Substitutions in a minibinder against a Sel1 repeat protein

The binder covered a mostly helical surface of a Sel1 repeat family protein from Alphaproteobacteria, where aliphatic and aromatic patches lay among charged side chains. The structures and outcomes described here were all computed, and remain plausible predictions that no measurement has checked.

Target sequence: MFPLPGARLAGLVVAAAMGWTLSGQAAEITDDMRARAAEAGVVIEHPHDPKRPYQSTDYLLRDTNVRYMQGLRYASVFQLGDAFEMFLLGARRGHALSQIHLGKYYANGQGTDVDLVEAYKWFRLSDEPNANYYMDVLADEMTPVEVTEAEQRARTFVGSYE

Starting binder, 87 residues: MSYKEEVKQKKFLLELNIEIYKPLFGEAAKPVIKKIEEALEIIEKIENLPEEEIEKYRDQIDKQVLDILKELEDLKFDFVFNKFRRR

Co-folded model of the target and the binder:
Amino acid sequence: MFPLPGARLAGLVVAAAMGWTLSGQAAEITDDMRARAAEAGVVIEHPHDPKRPYQSTDYLLRDTNVRYMQGLRYASVFQLGDAFEMFLLGARRGHALSQIHLGKYYANGQGTDVDLVEAYKWFRLSDEPNANYYMDVLADEMTPVEVTEAEQRARTFVGSYE
Amino acid sequence: MSYKEEVKQKKFLLELNIEIYKPLFGEAAKPVIKKIEEALEIIEKIENLPEEEIEKYRDQIDKQVLDILKELEDLKFDFVFNKFRRR
Repeated sequence: MFPLPGARLAGLVVAAAMGWTLSGQAAEITDDMRARAAEAGVVIEHPHDPKRPYQSTDYLLRDTNVRYMQGLRYASVFQLGDAFEMFLLGARRGHALSQIHLGKYYANGQGTDVDLVEAYKWFRLSDEPNANYYMDVLADEMTPVEVTEAEQRARTFVGSYE
Repeated sequence: MSYKEEVKQKKFLLELNIEIYKPLFGEAAKPVIKKIEEALEIIEKIENLPEEEIEKYRDQIDKQVLDILKELEDLKFDFVFNKFRRR
């Protein structure tokens, strides 16, 4: 047995939280974990395929809160593209928790490319207690033009059912 | 898929998440690890019950797992967000 080097542990934390680029990717999943997942009947980490039919239980995602919960389920198996889609669907209907998670996904590039303008917009729309903190931190990385654009997108946003 | 099979999958996911995140976040993960352990204790009591009996636990187990997943997502995000940005 050998211990992991300190630099490898720091890299593993970055790789697990940052199996992603600087903006965040799925945590690193080993072949052993995939094999154990397959034995458990769990599909983890697969390429996003917009043509893939959702499982039969996915048709229940008409309820916005259910979409948010399914997004968390996809995230738990590192299917970040599918999680992103669920959060997007909930966010477009005004679901505050979906909006803040969508903003998080844009800020760290989870299931999507990094887009700080969209991240700021969705945090603004979420009206969640921590949203102002996230927006303040993002604004430090954004130009005034980008912040103005995000604020304008938030002001003109119209929900799917509103 | 039966709820009994869903519970087996939830058990695996909870165990995997301990394996991944306990060494990565150490003390910061302790609150969510405790919640995972509480959920696993319940799951281990009920996982071999007949389908109609295990189904009675659906609302309780699904709520516990949902709360755990929300806390894990927040922990992961805040770690990356704070470490590689302003702070």

At the start, binder helix 1 lay over the target's Met33, Arg36, Ala40, Val77 and Phe78. Helix 3 ran from the target's Tyr68 and Leu72, past Lys104 and Asn108, to Tyr134, Val137 and Glu141. Each variant was built on the best design so far, called the working design, and compared with it.

Following Q64R, the complex showed essentially unchanged predicted binding. Neither glutamine nor arginine at this helix 3 position made a steady contact with the target, so the added charge apparently had no partner. Nearby, binder Leu66 lost its contact with target Leu72. The substitution was not kept.

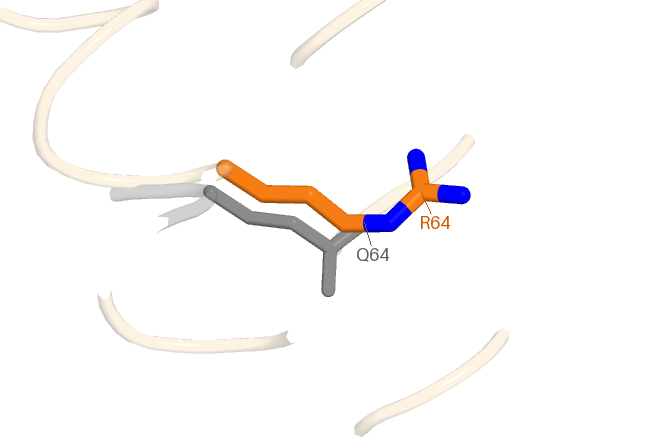
Q64R, with the old side chain in gray and the new one in orange; target residues, blue in these close-ups, are too distant to appear here. The close-ups each come from a single predicted structure, whose polar contacts are dashed; the description keeps to bonds found in a majority of the models.

L16I+Y21L was predicted to make binding weaker. On helix 1, Ile16 rested against target Met33 as leucine had, while Leu21 gave up the tyrosine's faint contact with target Phe78. Binder Ile20, Leu66 and Leu69 each lost some packing, which may have outweighed a new salt bridge from binder Arg87 to target Asp140. Neither substitution could be blamed individually, and both were dropped.

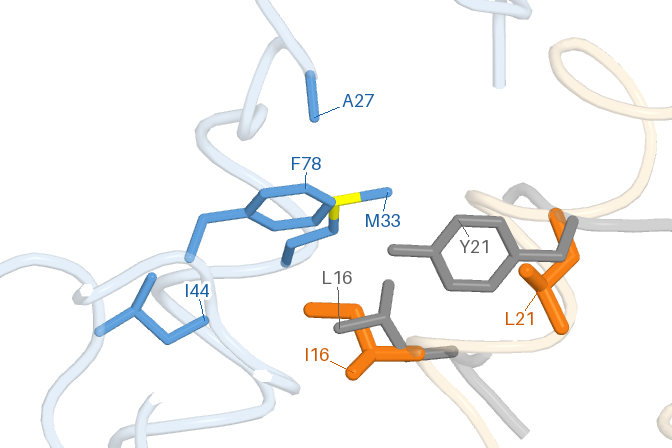
L16I+Y21L, with target Ala27, Met33, Ile44 and Phe78.

Variant L24Q, modelled against the target, gave no real change in affinity. Leu24 on helix 1 had no steady target contact, and glutamine only brushed the target's Met18, Gly19, Trp20 and Gln25. Such glancing contacts probably offered little, and leucine stayed.

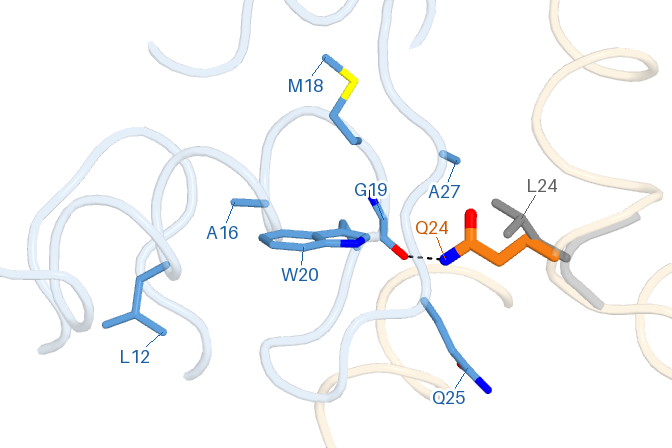
L24Q, with nearby target residues including Met18, Gly19, Trp20 and Gln25.

When L66K was introduced, the predicted complex was tighter. Leu66 on helix 3 had lain against target Met69 and Leu72, whereas lysine lay against Tyr68 and Met69. Lysine's long hydrocarbon stem can cover nonpolar groups while its charged tip stays in water, which may have suited this spot.

The binder also shifted. Its Leu13 reached target Arg73, Ile20 reached Val77 and Asn17 formed a hydrogen bond to Ser76, while its Gln9 left Gly41 and Val42. The gain may therefore have come partly from the new seating. L66K entered the working design.

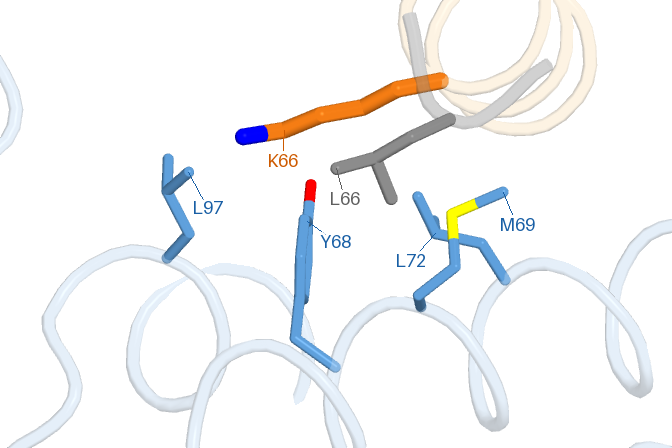
L66K, with target Tyr68, Met69, Leu72 and Leu97.

Following F81R, the complex showed greatly improved predicted binding. Phe81 on helix 3 had offered only packing, against target Tyr134 and Val137. Arginine formed a salt bridge with target Glu141, made hydrogen bonds to Asn108 and the backbone of Ala107, and touched Met18. Its long reach and charged, hydrogen-donating tip seemingly satisfied polar groups that a phenyl ring could not.

On helix 1, Tyr21 gained a hydrogen bond to the backbone of target Ala75, and Phe25 settled against target Phe78. F81R was carried forward alongside L66K.

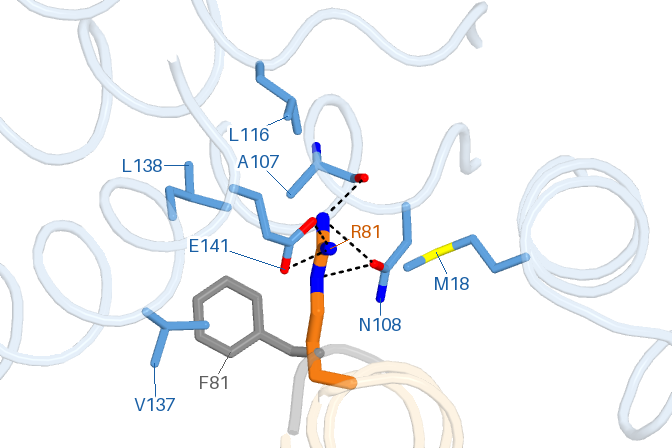
F81R, with target residues including Met18, Ala107, Asn108, Val137 and Glu141.

On this prediction, V80F+F84L weakened binding. On helix 3, Val80 had touched target Met18, Leu22 and Asn108, and the larger phenylalanine met Trp20, Asn108 and Gln110. Position 84 traded target Met18 for Asn108. The binder moved, losing the salt bridge from its Glu19 to target Arg36 and the hydrogen bond from its Tyr21 to Ala75. Changes on one helix thus appeared to unsettle the other, and the pair was discarded.

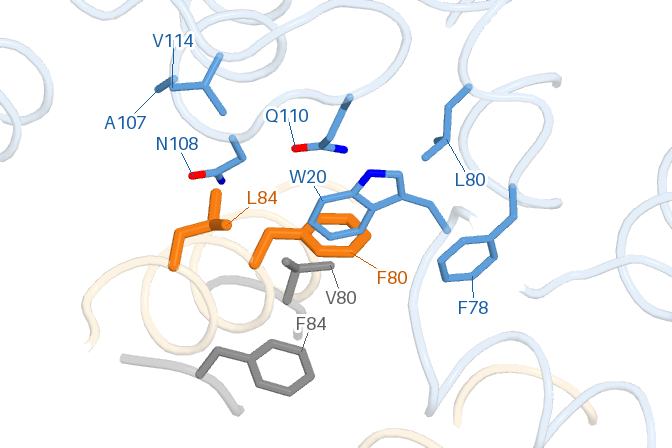
V80F+F84L, with target residues including Trp20, Asn108 and Gln110.

Variant K70I+D78F gave a gain in computed affinity. Both positions lay on helix 3. Ile70 rested on target Leu72 as lysine had, but with a wholly nonpolar side chain. Asp78 had no steady contact in the working design, whereas phenylalanine there packed against target Tyr133, Tyr134 and Val137. Binder Lys76 also gained a backbone hydrogen bond with target Asn108.

Covering that aromatic patch was a plausible source of the gain, although neither substitution was tested alone. Both joined the working design.

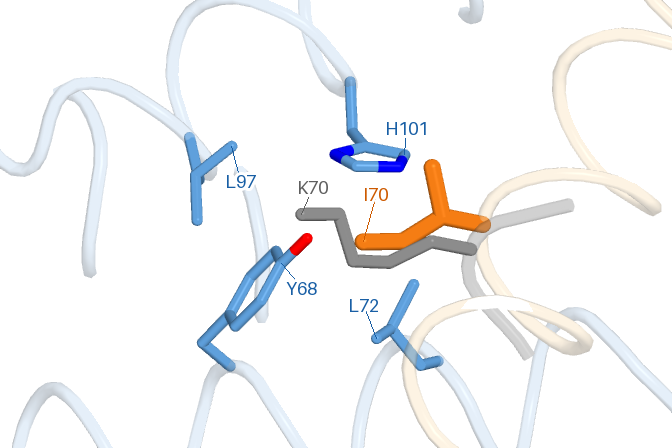
K70I from the K70I+D78F variant, with target Tyr68, Leu72, Leu97 and His101.

When E73D was introduced, the modelled complex was weaker. Glu73 on helix 3 had touched target Ala75 and His101 and made a hydrogen bond to Tyr105. Aspartate kept that bond and added one to His101, but lost Ala75. The binder shifted, breaking the hydrogen bond from its Asp74 to target Tyr134 and the salt bridge from its Arg85 to Asp140. The shorter acid may have reached its partners only by displacing the helix, so glutamate was retained.

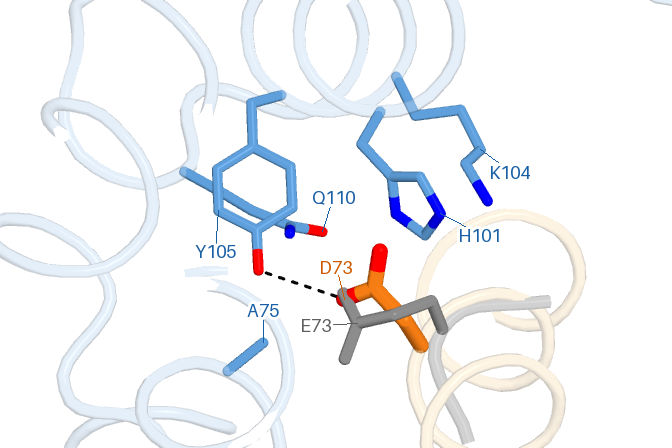
E73D, with the old binder laid onto the new pose and target Ala75, His101, Lys104, Tyr105 and Gln110 drawn.

Following F12A, predicted binding was about the same. Phe12 on helix 1 touched target Ala40, and alanine preserved that contact without disturbing others. The ring evidently contributed little in this pose. With no gain, the substitution was not adopted.

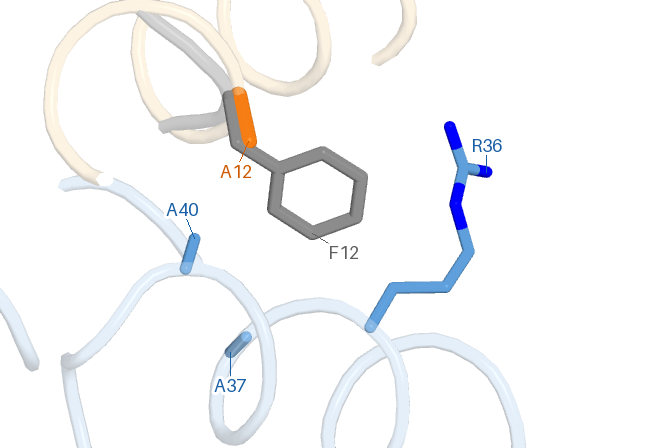
F12A, with target Arg36, Ala37 and Ala40.

F84Y was predicted to leave binding much as it was. Phe84, late in helix 3, now only grazed target Glu141, and tyrosine found no steady partner for its ring or hydroxyl. On helix 1, Leu16 picked up target Leu9 and Gln9 lost target Ala40, with no evident net effect. Phenylalanine stayed.

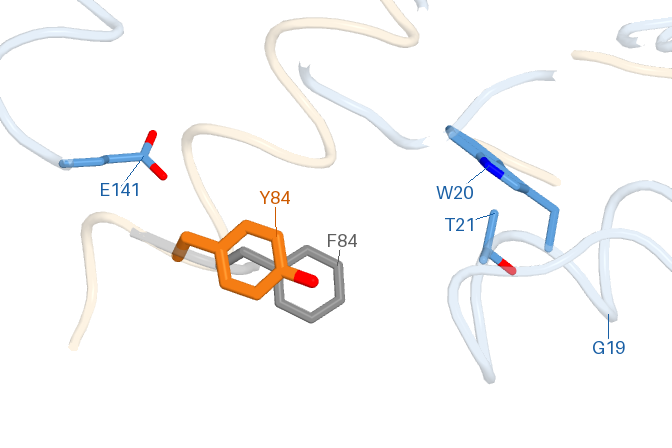
F84Y, with target Gly19, Trp20, Thr21 and Glu141.

Variant F25Y brought no appreciable change in computed affinity. Either ring at this helix 1 position lay against target Phe78, and the added hydroxyl made no new contact. The shared aromatic ring presumably did whatever work was done here, and the working design was left alone.

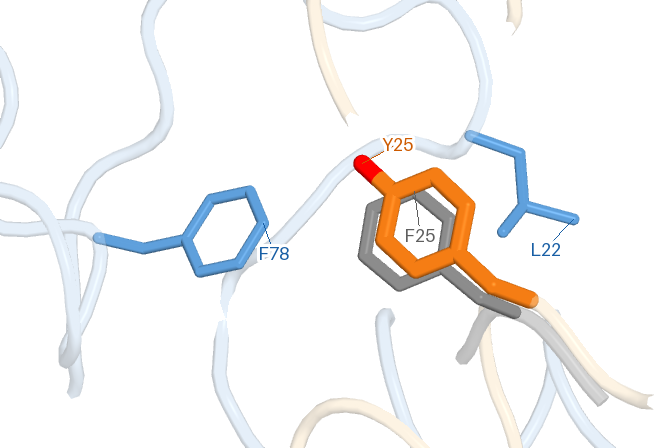
F25Y, with target Leu22 and Phe78.

When L72W was introduced, the predicted complex was far weaker. The binder's Leu72, on helix 3, had only skimmed target Ser76, and tryptophan made no steady target contact, so the direct contacts did not explain the drop. Elsewhere, binder Tyr21 lost its hydrogen bond to target Ala75 and Phe25 left target Phe78, while Gln9 and Phe12 found Gly41 and Val42. The bulky indole may have disturbed how helix 1 sat beside helix 3. Leucine was kept.

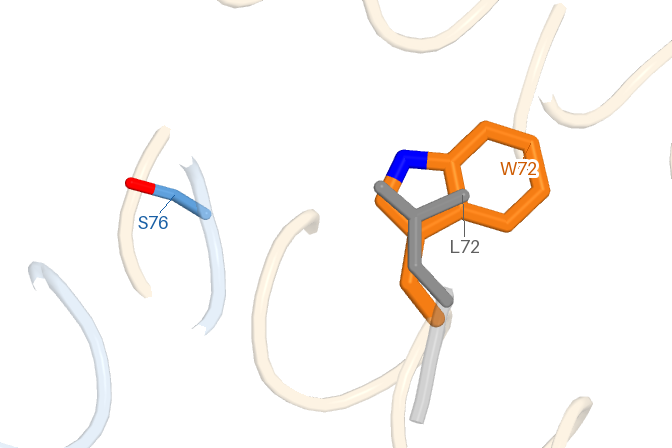
L72W, with target Ser76.

Following D74I+R86V, predicted binding was severely impaired, and the binder could not be placed on the target with confidence. Asp74 on helix 3 had formed a salt bridge with target Lys104 and a hydrogen bond to Tyr134, neither of which isoleucine can make. Arg86, in the terminal loop, had no steady contact. Losing the aspartate was the likelier cause, though the pairing left this unproven. Neither substitution was kept.

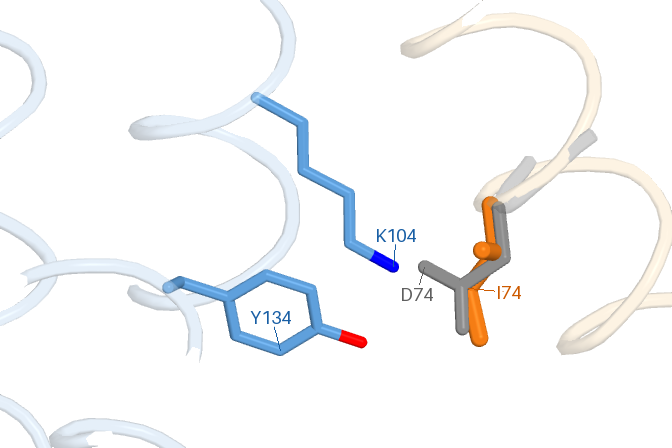
D74I from the D74I+R86V variant, laid onto the earlier design's pose, with target Lys104 and Tyr134.

On this prediction, E73K+F84H made binding much weaker, and no reliable placement of the binder emerged. Lysine reversed the charge of Glu73, which had engaged target His101 and Tyr105 not far from the positive Lys104. Histidine replaced a phenylalanine that was hardly in contact. Together with E73D, this suggested that position 73 needed both glutamate's charge and its length, though a contribution from His84 could not be excluded. The variant was set aside.

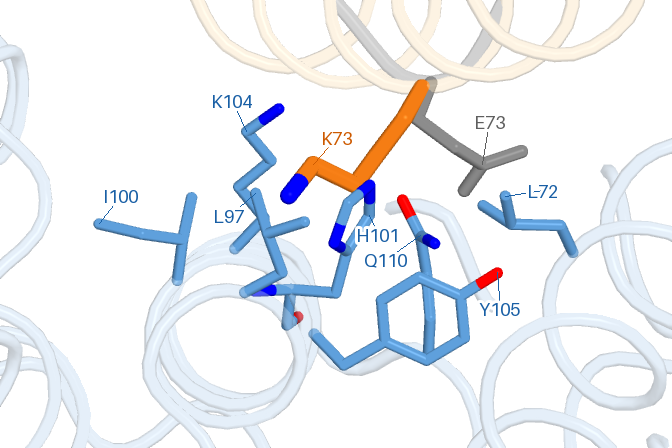
E73K from the E73K+F84H variant, laid onto the earlier design's pose, with target residues including His101, Lys104 and Tyr105.

Variant F84L showed little change in modelled affinity. Leucine exchanged the ring's marginal contact with target Glu141 for packing on Asn108. The backbone hydrogen bond with Asn108 passed from binder Lys76 to Phe77, and binder Arg81 lost target Val137. This tolerance pointed to V80F as the probable liability in V80F+F84L, although the working design had changed since then. F84L was not adopted.

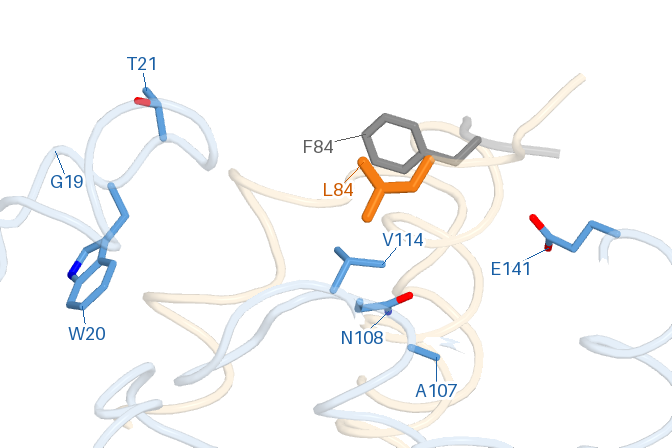
F84L, with target residues including Ala107, Asn108 and Glu141.

When Y21W was introduced, the computed complex was weaker. Tyr21 on helix 1 had made hydrogen bonds to the backbone of target Ala75 and Ser76 while packing on Ser76 and Phe78. Tryptophan kept Phe78 and reached Ala17 and Met18, but made neither bond, probably because it lacked the well-placed hydroxyl. The binder shifted, its Leu13 and Ile20 lost packing, and its Lys10 came near the like-charged target Arg73. Tyrosine remained.

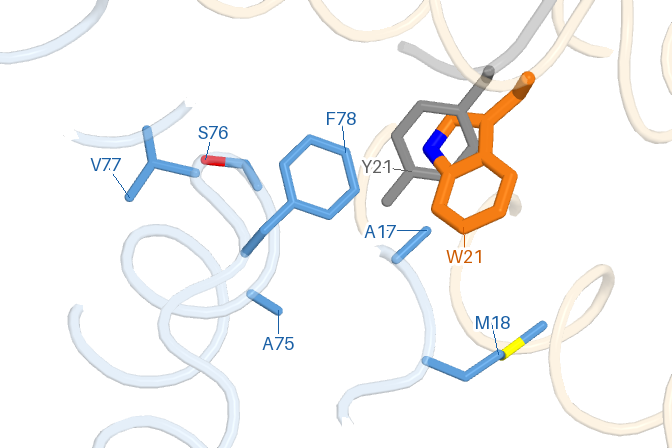
Y21W, with target residues including Ala17, Met18, Ala75, Ser76 and Phe78.

Following N17Q+R81Y, the complex showed impaired predicted binding. Asn17 on helix 1 had been at the fringe of target Ser76 and Val77, and glutamine packed against Ser76. Tyr81 kept target Val137 but lost arginine's salt bridge to Glu141 and its hydrogen bonds to Ala107 and Asn108, and the binder shifted. This fitted the earlier preference for arginine over an aromatic ring, although N17Q was not assessed separately. Both were dropped.

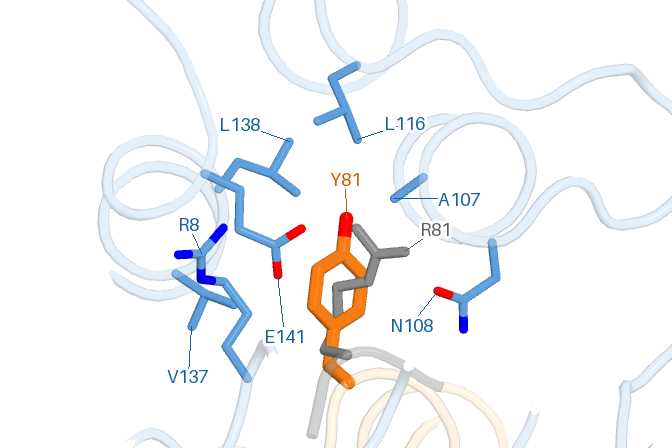
R81Y from the N17Q+R81Y variant, with target residues including Ala107, Asn108, Val137 and Glu141.

The best design overall carried L66K+K70I+D78F+F81R, all on helix 3. It was predicted to bind far better than the starting design, with a confidently modelled interface.

Final binder: MSYKEEVKQKKFLLELNIEIYKPLFGEAAKPVIKKIEEALEIIEKIENLPEEEIEKYRDQIDKQVKDILIELEDLKFFFVRNKFRRR

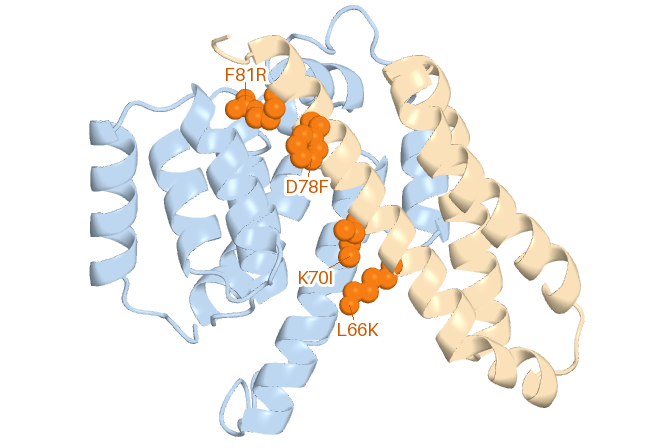
The whole final complex, with the target in pale blue, the binder in pale orange and the side chains that differ from the start as orange spheres.

For this target, the predictions favored a helix 3 that matched polar partners precisely and covered the nonpolar patches between them. The clearest preference was for arginine at binder position 81, reaching target Ala107, Asn108 and Glu141. Glutamate at 73 suited target His101 and Tyr105, and aspartate at 74 appeared to suit Lys104 and Tyr134. Lysine was favored at 66, beside target Met69. Isoleucine at 70 and phenylalanine at 78 were favored as a pair, covering target Leu72 and the Tyr133, Tyr134 and Val137 patch, which binder Phe77 also helped to cover. On helix 1, tyrosine was preferred at 21, bonded to the target backbone and lying against target Phe78.

The predictions disfavored shortening the acid at binder position 73 and placing tryptophan at 21 or 72. With less certainty, because they came from paired substitutions, they also argued against a positive charge at 73, a nonpolar residue at 74 and a large ring at 80. Binder positions 12, 24, 25, 64 and 84 tolerated the single substitutions tried but offered no predicted gain.